# Fitting a nanobody to a helix and its neighboring loops

How do you cover an oily patch while satisfying the polar groups around it? On this putative bacterial pre-16S rRNA nuclease, a helix presents hydrophobic side chains beside charged ones, while nearby loops offer backbone hydrogen bonds. All structures and outcomes here are computed, not measured.

Target: MNYLGIDYGESKIGLAKASDEARVAVPFRTVLNDSGAILELERIILVEGFQHIVIGYPLTLAGEEGAATRAVDEFIKKLSTLSLPITKQDERFSTTASDDAAERNHAQAAALILGTYLEAHPV

Starting nanobody: QLQLVESGGGLVQAGGSMRLSCAASGSIFSNRGGWHRQAPGKQRELVAAIMSDLTVYDDSVKGRFTISRDNTKNTVYLQMNSLKVEDTAVYYCARLDSRDGGRQYWGQGTQVTVSS

Computed backbone of the complex, before any changes:
């Protein structure tokens, strides 16, 4: 199984990858979140052979949905034409180097999201 | 359950053409299909893949190979033109079924041999 981890941001989308053989999530790429982003992701998914998407789901600390999770849900709807499994991974307790969105390393955040998922779902 | 039946392989002279077919029996939720190949002593490599209307090709086959699909027959094709000896390999069909946790299914492989 080849996994794609996604950290969705309004300006940038971070990507990470892992496989069932290695089960180590690594930062892979950052893509601009512009009008061409979905097509670029489709190409990347097809070239790399990703089979399962794990996307960060930015719930509040109280575990509630809000504007950030709605943005992710809208993005997931755009990805739904891919006909791939998409799993929402809770981000509430992820430790990052920065809370500032302008300084966020999106590819590293995607790797943390994917790594957390893999630890919770051992083979 | 998804079963893949590959056909169309065999022996062909360099410069010739061949069409591979990969028919899926049973229900498919996803129409992602691909062809990979493995030459002796080498790792399996992607040749071509298709998802919705998007196609990708390995650089070595661009302009010579065309991947296509027929959803009414649950079949993915690889048209191979201007074949070279370097194209000699076992060709494997791959199909993805998103209902099965994104599991990728492989065909048994079909030998393509290009003689000079």
């Amino acid at each position: 199984m080849n996994y794609l981890g996604i950290d969705y941001g309004e300006s940038k989308i971070g990507l990470a990858k892992a496989s069932d053989e290695a089960r180590v999530a690594v930062p892979f790429r950052t893509v601009l979140n512009d009008s061409g982003a979905i097509l670029e992701l489709e190409r990347i998914i097809l070239v790399e052979g990703f089979q399962h998407i794990v996307i960060g789901y930015p719930l509040t600390l109280a575990g509630e949905e809000g504007a950030a999770t709605r943005a992710v849900d809208e993005f997931i709807k755009k990805l739904s034409t891919l006909s791939l499994p998409i799993t929402k991974q809770d981000e509430r307790f992820s430790t990052t180097a920065s809370d500032d969105a302008a300084e966020r390393n999106h590819a590293q955040a995607a790797a943390l999201i994917l790594g957390t998922y893999l630890e919770a779902h051992p083979v | 359950q998804l079963q893949l039946v590959e056909s169309g392989g065999g022996l062909v002279q360099a410069g010739g053409s061949m069409r591979l077919s990969c028919a899926a029996s049973g229900s498919i939720f996803s129409n992602r299909g691909g062809w990979h190949r493995q030459a002796p002593g080498k790792q399996r490599e992607l040749v071509a893949a298709i998802m919705s209307d998007l196609t990708v090709y390995d650089d070595s086959v661009k302009g010579r190979f065309t991947i296509s699909r027929d959803n009414t027959k649950n079949t993915v094709y690889l048209q191979m033109n201007s074949l070279k000896v370097e194209d000699t390999a076992v060709y494997y069909c791959a199909r993805l079924d998103s209902r099965d946790g994104g599991r990728q299914y492989w065909g048994q492989g079909t030998q393509v041999t290009v003689s000079s």

Numbering is sequential along each chain, not an antibody scheme. Residues belong to the binder unless marked as the target's. Each variant is compared with the parent, the best design so far.

## M to G at position 51, S to I at position 98

Does this pair improve or worsen binding?

Result: It improves predicted binding, and the variant becomes the parent. In CDR2, M51 rests against target E42, I45, L46 and L82, while glycine only grazes target E42 and L46. The backbones of S52 and D53 gain hydrogen bonds to target E42, perhaps because the loop settles closer. In CDR3, I98 trades a backbone bond with target S83 for packing along target S83, L84 and P85. Neither mutation can take sole credit.

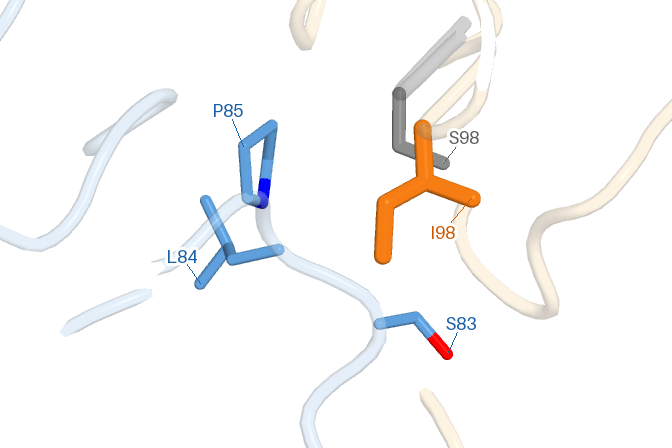
S to I at position 98 beside target S83, L84 and P85, with the old side chain gray, the new orange and the target blue. Dashes in these pictures mark polar contacts in a single prediction; the text counts only contacts that most of the models share.

## R to K at position 32, G to R at position 102

Could these mutations boost binding?

Result: No, predicted binding falls sharply. R32 in CDR1 lies against target L46 and hydrogen-bonds to the backbone of target F50, while G102 in CDR3 skims target M1, Q51 and P85. The variant cannot be placed reliably, and either mutation could be responsible.

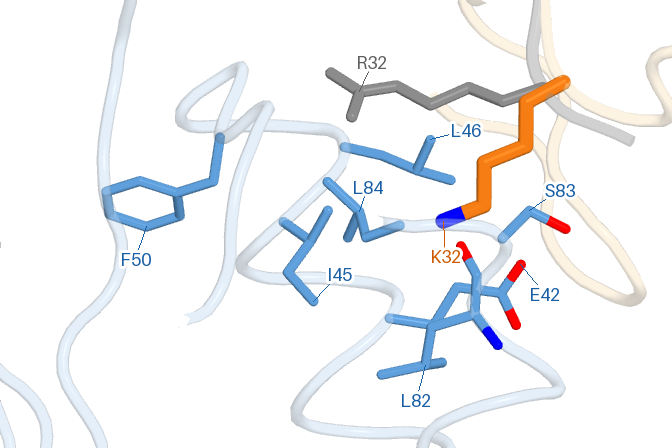
R to K at position 32, overlaid on the parent's pose near target L46 and F50.

## V to L at position 56, G to F at position 102

What happens to target engagement?

Result: Much weaker engagement is predicted. V56 in CDR2 touches target L46, and G102 hardly reaches the surface. Both replacements add bulk, so crowding is plausible, but there is no dependable pose to confirm it.

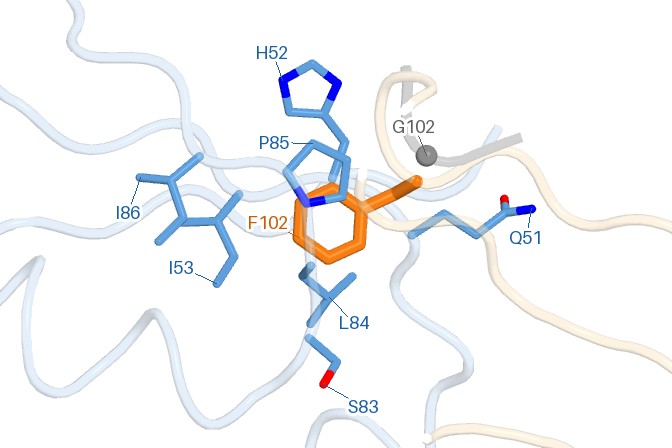
G to F at position 102, overlaid on the parent's pose near target Q51 and P85.

## G to A at position 51, Q to Y at position 104

Is binding better or worse with this pair?

Result: Far worse, by prediction. G51 brushes target E42 and L46, and Q104 in CDR3 brushes target Q51. Such light contacts do not explain why the variant lacks a convincing pose.

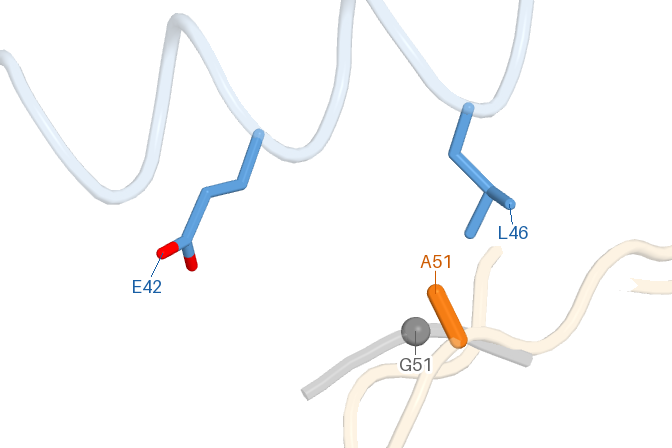
G to A at position 51 beside target E42 and L46.

## R to K at position 32

Could this mutation alone strengthen binding?

Result: No, expected binding drops steeply, with no trustworthy pose. Lysine keeps the positive charge, so charge seems insufficient. Arginine's longer reach and flat, branched tip may let it cover target L46 while bonding to target F50.

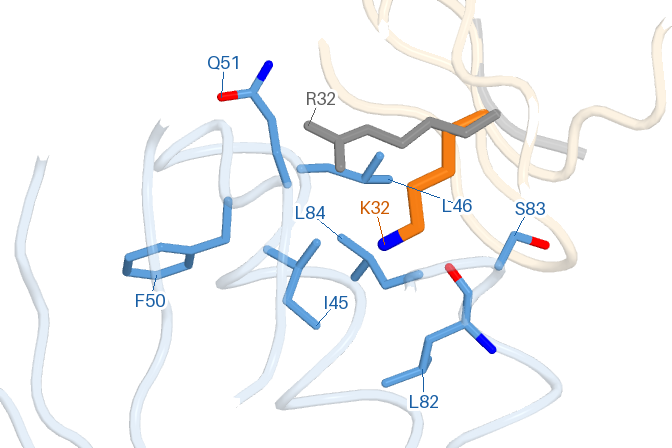
R to K at position 32, overlaid on the parent's pose near target I45, L46 and F50.

## L to K at position 54

How does engagement respond?

Result: It is predicted to weaken greatly. L54 in CDR2 nestles against target L39, E42 and R43 on the helix, while the lysine variant finds no clear placement. A charged tip may fit poorly beside the target's leucine and arginine, despite the nearby glutamate.

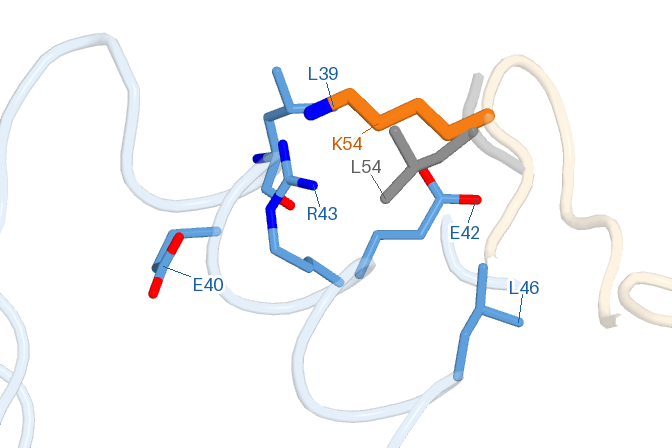
L to K at position 54, overlaid on the parent's pose near target L39, E42 and R43.

## S to N at position 52

Does this CDR2 mutation help or hurt binding?

Result: It helps predicted binding and is carried forward. Both residues bond through their backbone to target E42 and also bond to the backbone of target T81. Asparagine's amide offers more hydrogen-bonding options, but the unchanged contacts do not explain the gain.

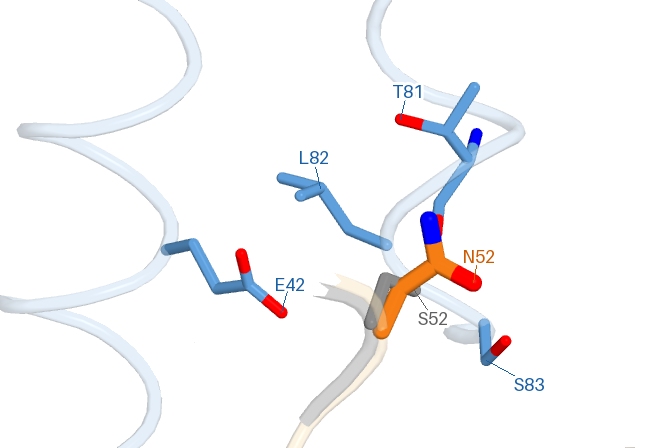
S to N at position 52 beside target E42, T81 and S83.

## R to W at position 32

Could tryptophan boost binding?

Result: No, modelled binding is much weaker. The parent's contacts with target L46 and F50 give way to an uncertain pose. A rigid ring may be unable to mimic arginine's reach.

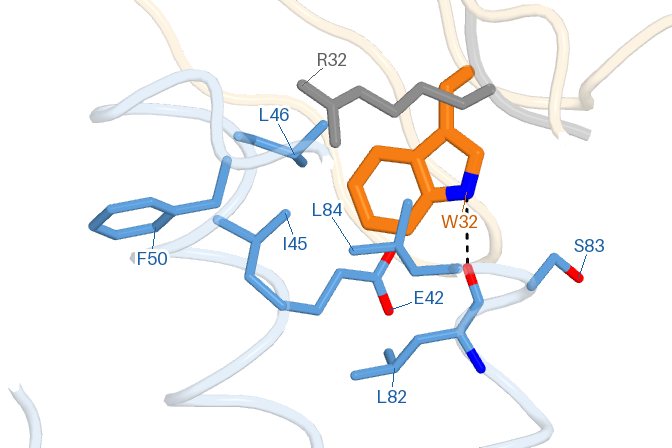
R to W at position 32 beside target L46, F50 and L82.

## R to N at position 32, G to N at position 51

What do two asparagines mean for engagement?

Result: Far weaker predicted engagement, with no reliable pose. N32 may be too short to reach the backbone of target F50, and N51 may crowd target E42 and L46. Their effects cannot be separated.

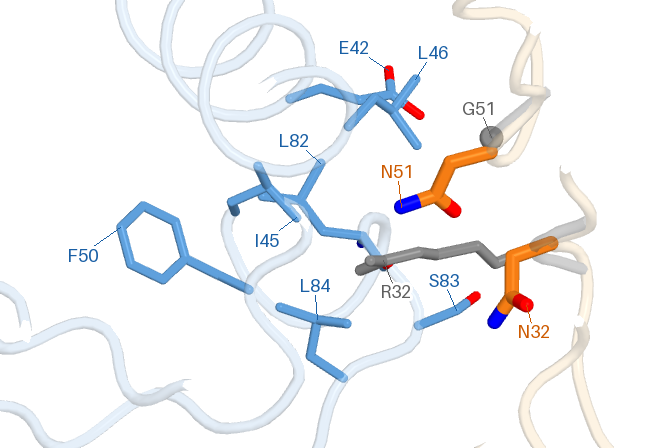
R to N at position 32 and G to N at position 51, overlaid on the parent's pose near target E42, L46 and F50.

## G to K at position 102

Does lysine here improve or worsen binding?

Result: It greatly worsens predicted binding. In this parent, the G102 backbone bonds to target Q51, whereas the variant has no credible placement. Glycine may permit a turn or close approach that lysine prevents.

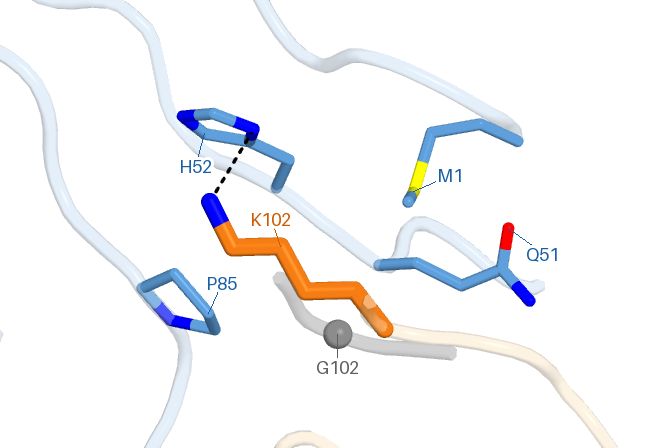
G to K at position 102 beside target M1, Q51 and P85.

## L to Y at position 96, I to F at position 98

Could two CDR3 aromatics strengthen binding?

Result: No, predicted binding stays about level, and the parent is kept. Y96 leans on target Q51 as leucine does. F98 retains target S83 and L84 but loses target P85, while R32 adds a bond to the backbone of target I45.

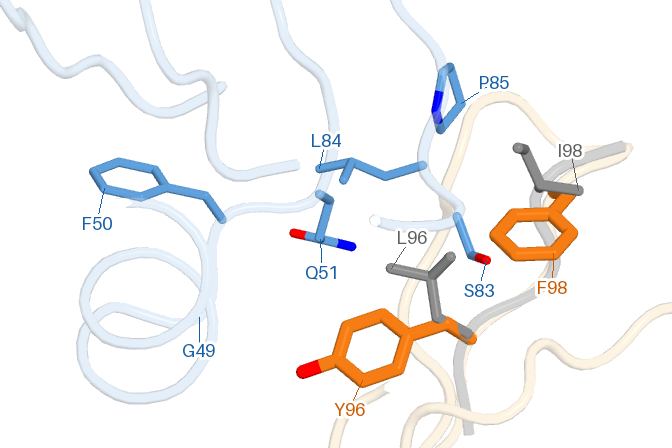
L to Y at position 96 and I to F at position 98 beside target Q51, L84 and P85.

## L to A at position 96, I to F at position 98

What is the consequence for engagement?

Result: Computed engagement is much weaker, and the pose is unresolved. F98 is tolerated alongside Y96, which points to alanine. It is probably too small to replace leucine against target Q51.

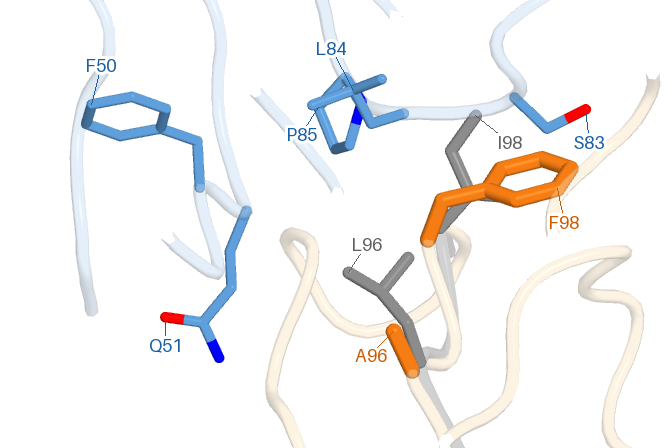
L to A at position 96 and I to F at position 98 beside target Q51 and L84.

## R to Y at position 32, N to R at position 52

Does this pair help or hurt binding?

Result: It hurts predicted binding. Y32 contacts target I45, L46, L82 and L84, but bonds to the backbone of target L82 instead of F50. R52 keeps the bond to target E42 and shifts from target T81's backbone to its side chain. The extra packing may not repay the displaced bonds.

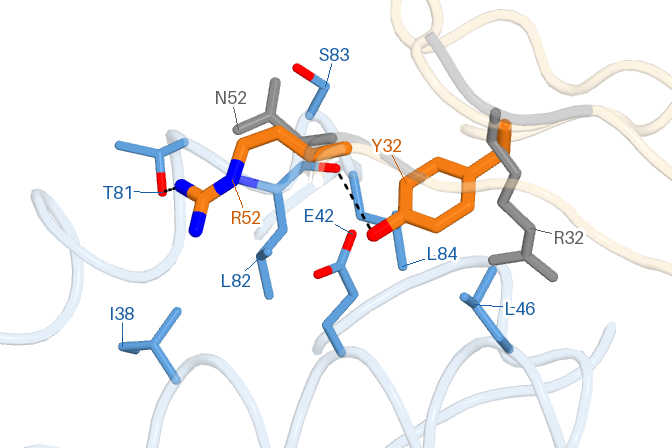
R to Y at position 32 and N to R at position 52 beside target L46, T81 and L82.

## D to H at position 53

Could this CDR2 mutation boost binding?

Result: Yes, predicted binding improves, and the variant becomes the parent. D53 puts a negative charge near target E42, also negative. Histidine keeps the backbone bond to that glutamate, adds a side-chain bond, and rests against target L39, E42 and T81. Relieving repulsion probably helps. Elsewhere, N52 gains a bond to target S83, the L54 backbone bonds to target E42, and the binder's framework L46 meets target V47.

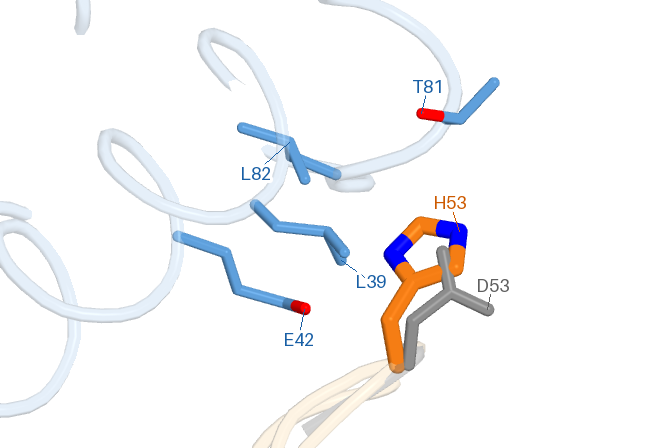
D to H at position 53 beside target L39, E42 and T81.

## N to G at position 31, N to G at position 52

How do two glycines affect engagement?

Result: Weaker engagement is expected. N31 in CDR1 has no steady contact, and G31 only grazes target S83. G52 keeps its backbone bond to target E42 but loses the bonds to target T81 and S83, a plausible though unisolated cause.

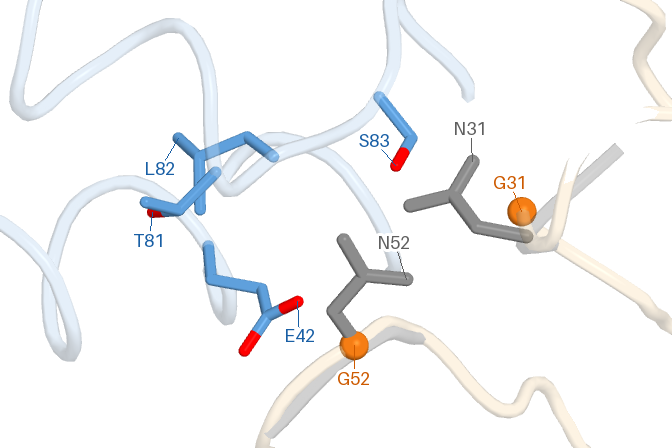
N to G at positions 31 and 52 beside target E42, T81 and S83.

## R to W at position 32, with H53 present

Does tryptophan improve or worsen binding in this parent?

Result: It worsens predicted binding severely. W32 spreads over target E42, I45, L46, L82 and L84, bonding to the backbone of target L82 rather than F50. Meanwhile, V56 loses target R43, and I98 loses target S83 and P85. The ring seems to gain contacts at other residues' expense.

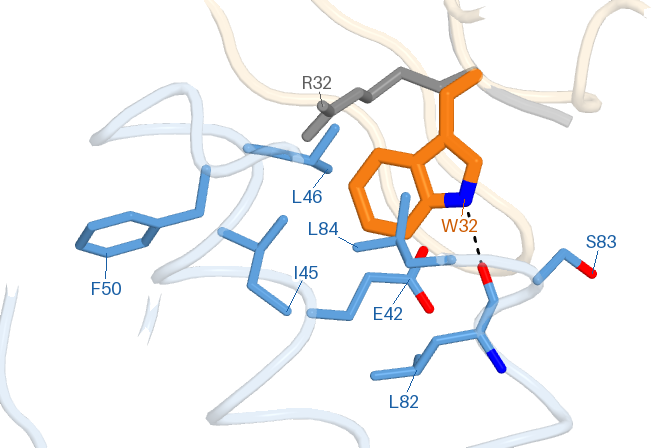
R to W at position 32 beside target I45, L46, L82 and L84.

## A to V at position 49, L to Y at position 96

Could these larger side chains boost binding?

Result: No, modelled binding declines. V49 in CDR2 touches target L46 as alanine does, and Y96 adds a bond to the backbone of target Q51. However, L54 loses its bond to target E42, V56 loses target L46, and I98 loses target P85. Valine may wedge the surfaces apart, though it is not tested alone.

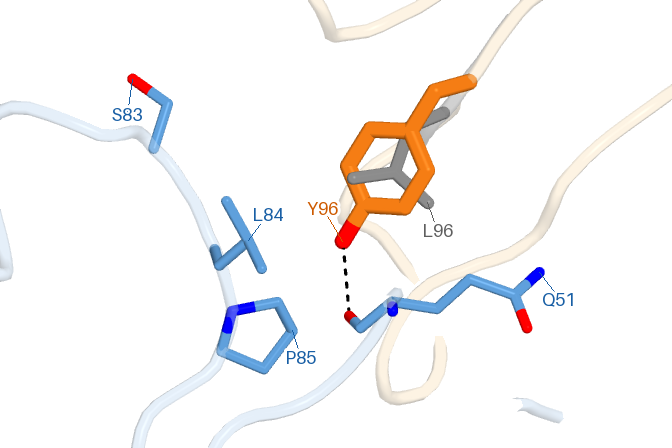
L to Y at position 96 beside target Q51, L84 and P85.

## What this target wants

The best design carries G51, N52, H53 and I98. It is predicted to bind far better than the starting nanobody, with a confidently modelled interface.

Final nanobody: QLQLVESGGGLVQAGGSMRLSCAASGSIFSNRGGWHRQAPGKQRELVAAIGNHLTVYDDSVKGRFTISRDNTKNTVYLQMNSLKVEDTAVYYCARLDIRDGGRQYWGQGTQVTVSS

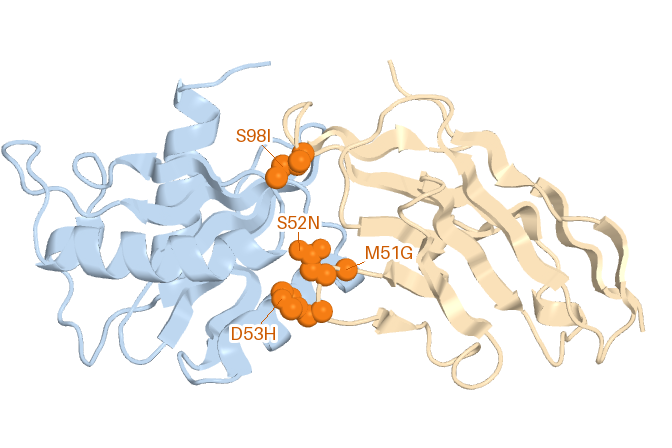
The final complex, with the target pale blue, the binder pale orange and side chains that differ from the start as orange spheres.

The predictions favor a CDR2 that surrounds target E42 with backbone hydrogen bonds from N52, H53 and L54, next to a tiny G51. Hydrogen-bonding side chains suit positions 52 and 53, and leucine suits 54. A49, V56 and framework L46 cover the hydrophobic patch at target L46 and V47.

Arginine is preferred over every replacement tried at 32, where it links target L46 and F50. CDR3 favors substantial hydrophobic or aromatic side chains at 96 and 98, against target Q51 and S83 to P85, and glycine at 102.

The predictions argue against aspartate at 53, lysine at 54 or 102, and probably alanine at 96. Added bulk is also disfavored when its new contacts displace existing ones.